Q: The target is dynein light chain roadblock, with this sequence: MSEVEETLKRIGSHKGVIGIIVVNQEGIPIRTTLDNSTTVQYAGLIHQLTAKARSTVRDIDPQNDLTFLRIRSKKHEIMVAPEKEYMLIVIQNPGIAERSS

The starting nanobody, numbered sequentially along its chain, is: DVQLVESGGGLVQAGGSLRLSCAASGFSGWTLQMYWGRQAPGKGREWVSDILAITGKTYYASSVKGRFTISRDNAKNTLYLQMNNLKPEDTALYYCVKLMILRTAELVEVWGQGTQVTVSS

A: Every structure and binding outcome here comes from prediction, and none from measurement.

Q: What does the swap D50→T do in the binder's CDR2?

A: Its predicted effect is negative. D50 forms a salt bridge with target R10, and it both hydrogen-bonds to and rests against target H14. Threonine lacks the charge to pair with arginine, which may be why this candidate has no reliable binding pose. The start remains the working design.

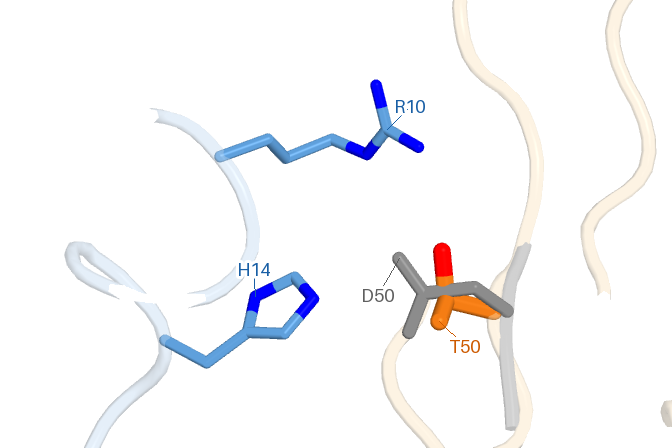
D50→T is overlaid on the earlier pose near target R10 and H14, with the old side chain gray, the new one orange and target residues blue. These views use one predicted model apiece and draw its polar contacts as dashes; some don't hold up in repeat predictions, and the text doesn't count them.

Q: What about R103→N in CDR3?

A: The effect is neutral, so R103 stays. The arginine only grazes target E85, while asparagine lies against it and adds a backbone hydrogen bond to target Y86. The added contact brings no clear benefit.

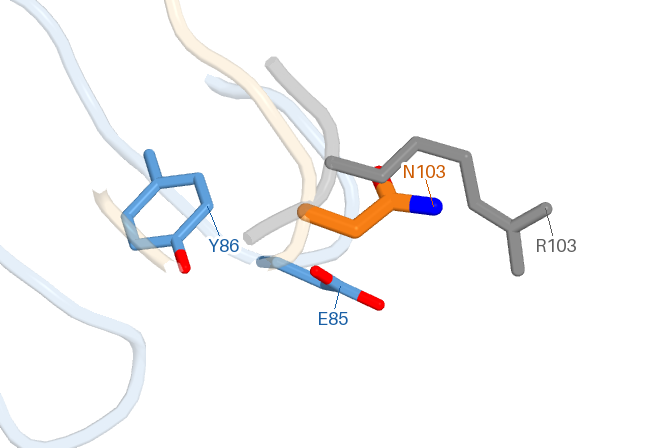
R103→N is shown beside target E85 and Y86.

Q: How does D50→N fare?

A: It comes out negative, with no dependable placement on the target. Asparagine has nearly the shape of aspartate and can still hydrogen-bond, but it is uncharged. That points to the salt bridge with target R10 as what D50 contributes.

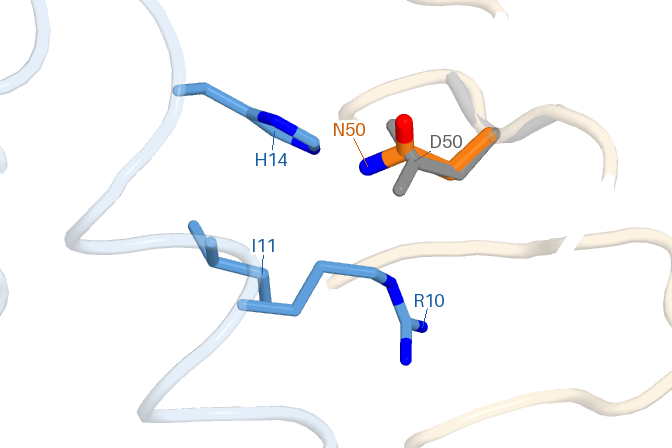
D50→N is overlaid on the earlier pose with target R10, I11 and H14.

Q: And Y59→L, further along CDR2?

A: The predicted effect is negative. Y59 lies against target H14, and with leucine the binder's position becomes uncertain. A flat aromatic ring probably meets histidine better than a shorter, branched side chain can.

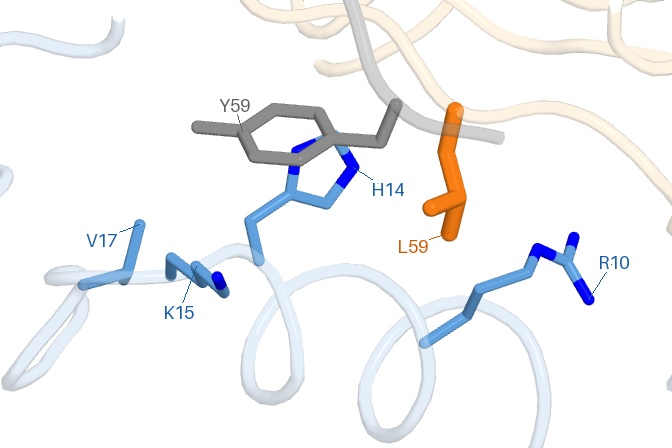
Y59→L appears with target R10, H14, K15 and V17.

Q: What happens with Y35→D in CDR1?

A: That swap has a negative effect too. Y35 touches T7 on a target helix, and the candidate has no trustworthy pose. Aspartate gives up the ring's reach and brings a charge that may be costly to bury.

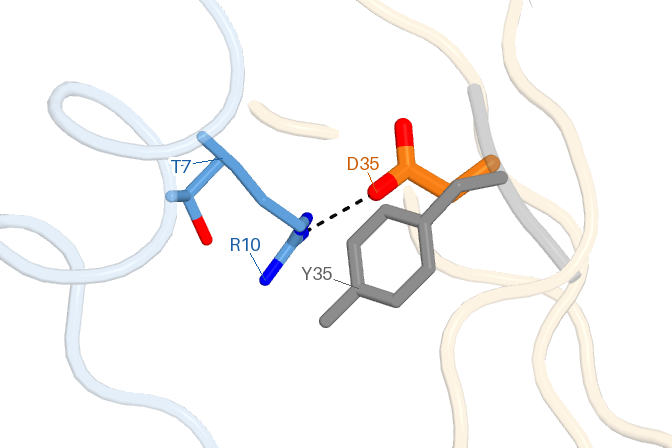
Y35→D is drawn with target T7 and R10.

Q: How does L107→V in CDR3 compare with the working design?

A: The effect is negative, so the start still stands. L107 sits against target V4 and R31. Valine is also hydrophobic but shorter, and may fill the space less well, though the model is too uncertain to show its contacts.

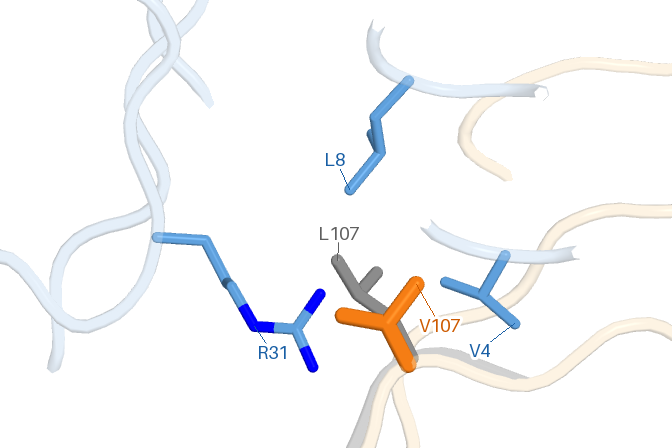
L107→V is shown near target V4, L8 and R31.

Q: What does K57→N do in CDR2?

A: Its predicted effect is positive, and this candidate becomes the working design. K57 simply rests on target A97. Asparagine keeps that contact and adds a hydrogen bond to target Q92. Amides can both donate and accept hydrogen bonds, so this pairing plausibly explains the gain.

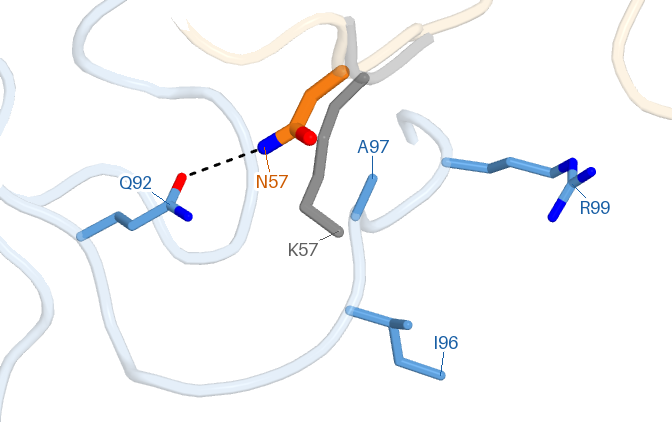
K57→N appears with target Q92, I96, A97 and R99.

Q: With N57 in place, what does L107→V do?

A: It is negative again, and leucine stays. This time the contacts are readable: valine keeps target V4 and R31 but no longer reaches L8. Elsewhere, binder L32 gains target V22, binder Y35 gains target T7, and binder L99 moves from target T7 to L8. Those adjustments apparently do not make up for the shorter side chain.

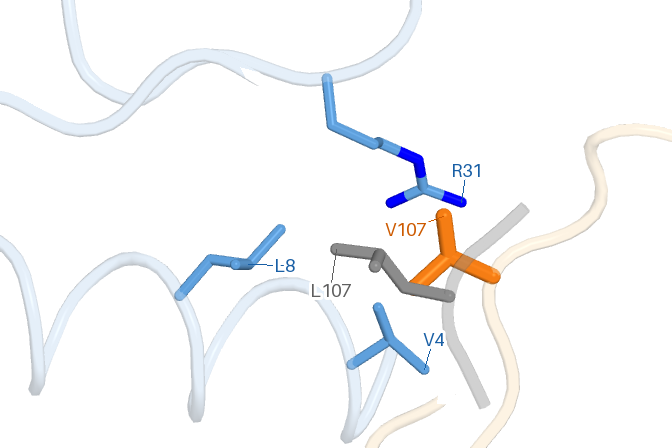
L107→V is drawn with target V4, L8 and R31.

Q: What about I101→W in CDR3?

A: The effect is strongly negative. I101 nestles against target V22 and Y86, whereas the tryptophan candidate cannot be placed with confidence. The double ring is probably too bulky for a space that suits isoleucine.

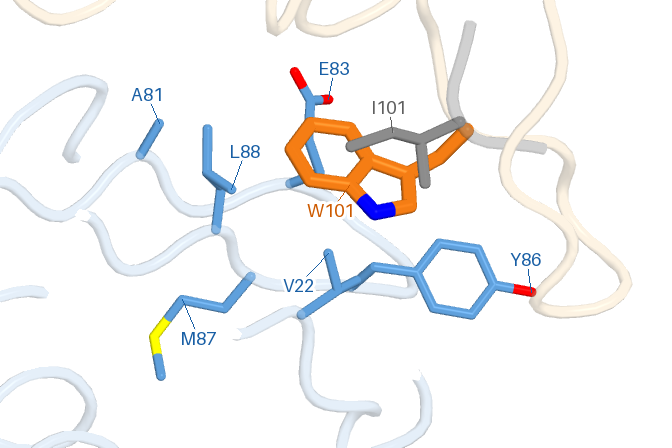
I101→W is shown among target residues including V22, Y86 and L88.

Q: How does I54→L in CDR2 turn out?

A: The prediction is for a negative effect. I54 sits in a hydrophobic patch made of target F68, M79, V80, A81, L88 and V90. Leucine loses V80 and keeps the rest. The two side chains are the same size but branch differently, so shape seems to matter here as well as hydrophobicity.

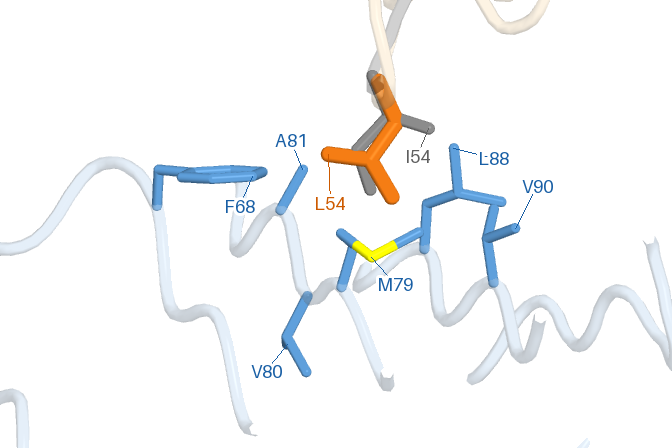
I54→L appears with target F68, M79, V80, A81, L88 and V90.

Q: And I101→Y?

A: Negative, though less severely than tryptophan. The fit against target V22 and Y86 again gives way to an unreliable pose. Both aromatic swaps lose ground, suggesting that this site prefers a compact aliphatic side chain.

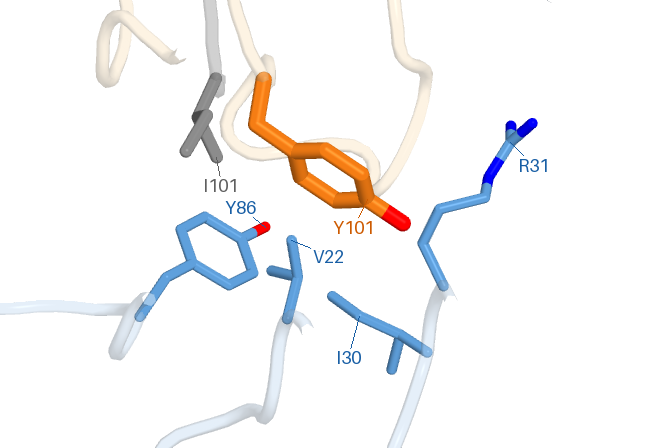
I101→Y is drawn with target V22, I30, R31 and Y86.

Q: What comes of E109→Y in CDR3?

A: A large negative effect is predicted. E109 sits close to the like charge of target E3, but it also packs against E3 and V4 and hydrogen-bonds to target T7. Tyrosine removes the charge, yet no convincing pose emerges. Its ring may be too large to fit against this helix.

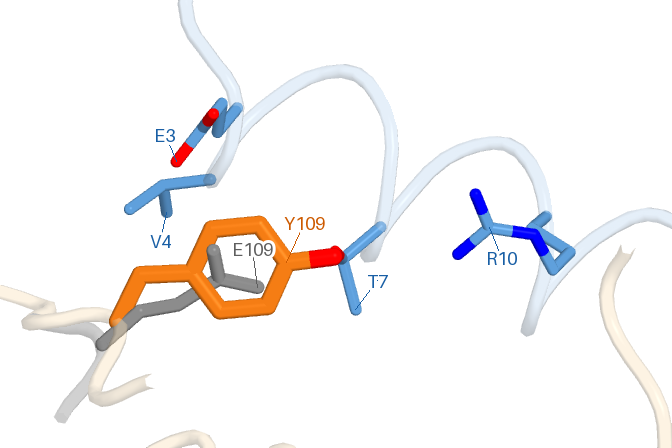
E109→Y is shown beside target E3, V4, T7 and R10.

Q: What does W30→I do in CDR1?

A: Its effect is negative. W30 covers target A81, E83, Y86 and L88 and hydrogen-bonds to E83. Isoleucine still touches E83 and Y86 and gains a backbone hydrogen bond to Y86, but loses A81 and L88. Its side chain also offers E83 no polar partner, which may be part of the cost.

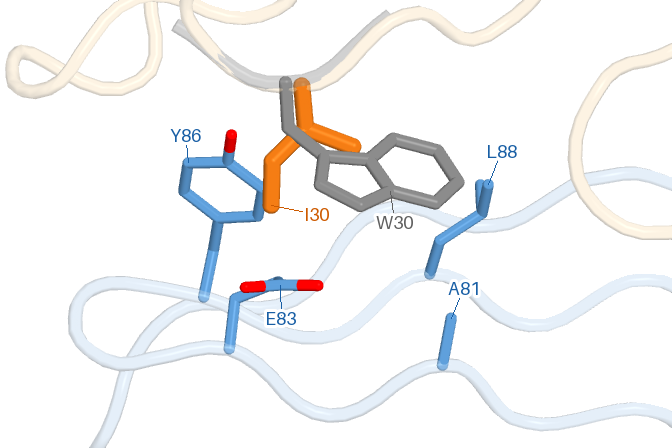
W30→I appears with target A81, E83, Y86 and L88.

Q: How about L107→E?

A: That is strongly negative, and the binder has no well-defined placement. Leucine contacts target V4, L8 and R31. Glutamate could in principle pair with R31, but V4 and L8 are hydrophobic, and burying a charge beside them is likely unfavorable.

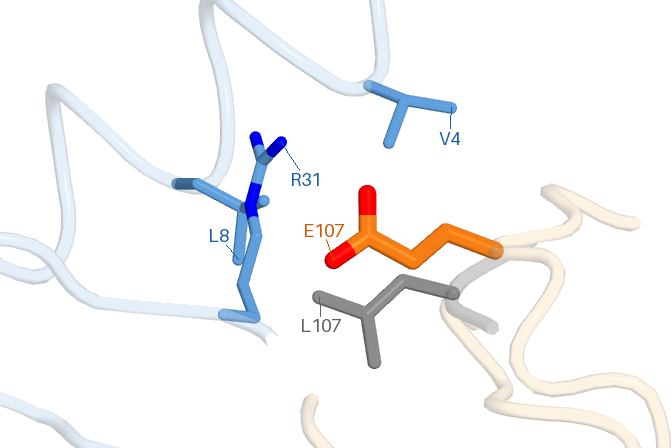
L107→E is drawn with target V4, L8 and R31.

Q: What happens with W30→R?

A: The predicted effect is positive, and R30 joins N57 in the working design. Arginine trades tryptophan's broad packing and hydrogen bond for a salt bridge with target E83. Meanwhile binder A105 gains target Y86, binder I101 loses target V22, and binder R103 loses target E85. Set beside the isoleucine result, this suggests the ring can be given up if its replacement engages the charge of E83.

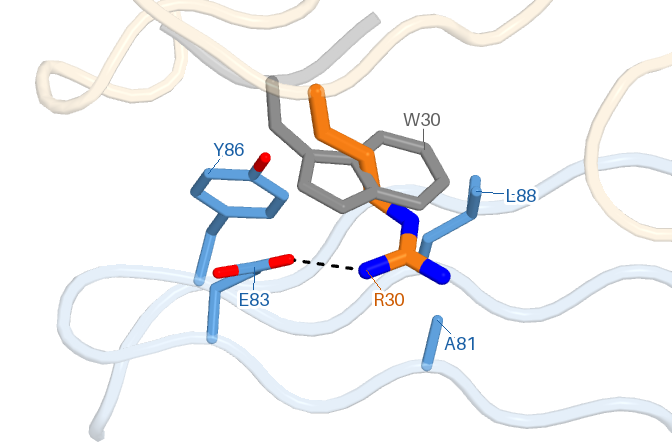
W30→R is shown with target A81, E83, Y86 and L88.

Q: And Q33→A, also in CDR1?

A: This has a positive effect, so A33 is carried forward. Q33 presses on target I11, which alanine only brushes. Nearby, binder Y35 now packs against and hydrogen-bonds to target T7, while binder L99 loses its contact with T7. The smaller side chain may let Y35 settle against the helix, making the benefit indirect.

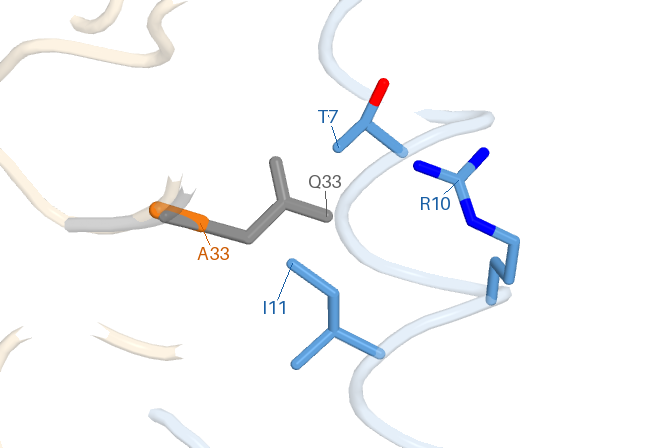
Q33→A appears with target T7, R10 and I11.

Q: What does D50→L do to this working design?

A: The effect is strongly negative. Leucine finds a hydrophobic contact with target I11 but gives up the salt bridge to R10 and the hydrogen bond to H14. Threonine, asparagine and leucine differ in shape and polarity, yet all lose ground, so the missing charge is the likeliest common cause.

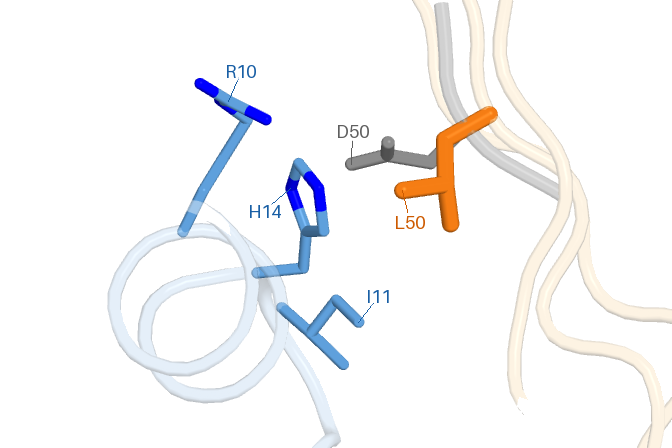
D50→L is drawn with target R10, I11 and H14.

Q: With R30 and A33 present, how does L107→V fare?

A: Here the predicted effect is neutral, and the working design keeps leucine. Valine holds target V4 and R31 and exchanges L8 for V22, while binder I101 also regains target V22. Those contacts may offset the loss. The cost of a swap can evidently depend on the rest of the binder.

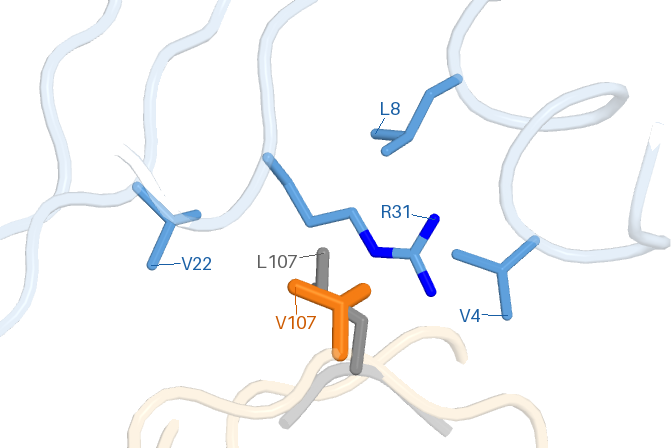
L107→V is shown with target V4, L8, V22 and R31.

Q: What about L32→I in CDR1 together with L107→V and E109→V?

A: Their combined effect is positive, and all three enter the working design. I32 rests on target L88 as leucine does. V107 keeps target V4 and R31 but loses L8. V109 stays against target E3 and V4, giving up the hydrogen bond to T7 but also the like charge beside E3. Elsewhere, binder R30, Y35 and L99 gain target L88, R10 and T7 respectively, and binder L52 loses target I11. Easing the repulsion without tyrosine's bulk is a plausible explanation, but the swaps come together, so none can take the credit alone.

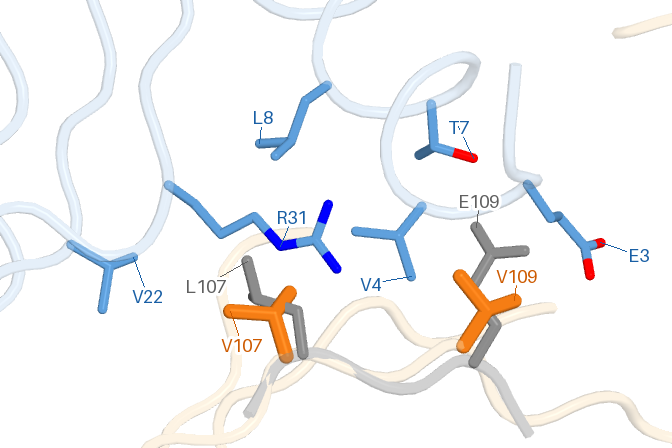
E109→V and L107→V appear with target E3, V4, T7, L8, V22 and R31.

Q: Which candidate is best overall?

A: The one carrying W30→R, L32→I, Q33→A, K57→N, L107→V and E109→V. Relative to the start, their predicted effect is strongly positive, and the interface is modelled with confidence. Its sequence is: DVQLVESGGGLVQAGGSLRLSCAASGFSGRTIAMYWGRQAPGKGREWVSDILAITGNTYYASSVKGRFTISRDNAKNTLYLQMNNLKPEDTALYYCVKLMILRTAEVVVVWGQGTQVTVSS

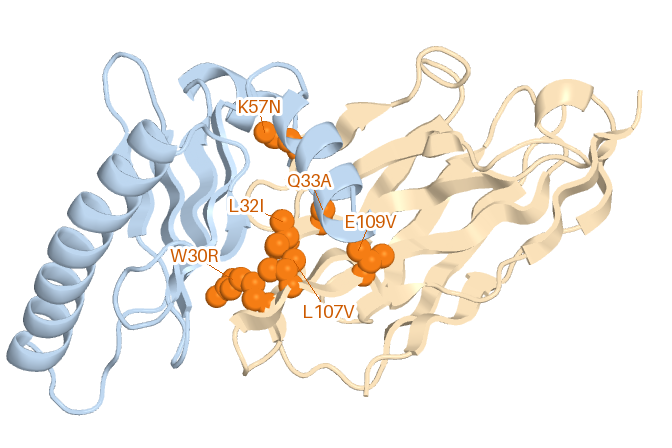
The whole final complex has the target in pale blue and the binder in pale orange, with side chains that differ from the start as orange spheres.

Q: What does this target want from a binder?

A: The predictions favor matched polar partners around closely fitted hydrophobic contacts. On the polar side, that means binder D50 facing target R10 and H14, binder R30 facing target E83, and binder N57 facing target Q92. Tyrosines suit binder positions 35 and 59, where they lie against target T7 and H14 respectively.

For packing, they favor isoleucine at binder position 54, against target F68, M79 and V90, and at 101, against target V22, Y86 and L88. A small residue suits binder position 33. Position 107 prefers an aliphatic side chain beside target V4 and R31, with valine tolerated only in some backgrounds. Binder I32 and a compact, uncharged V109 are supported only as part of a combination.

The predictions argue against removing the binder's charge at 50, putting an acid at 35 or 107, or placing large aromatic rings at 101 or 109. They also disfavor isoleucine at 30 and leucine at 54 or 59, so a hydrophobic replacement alone is not enough at those sites.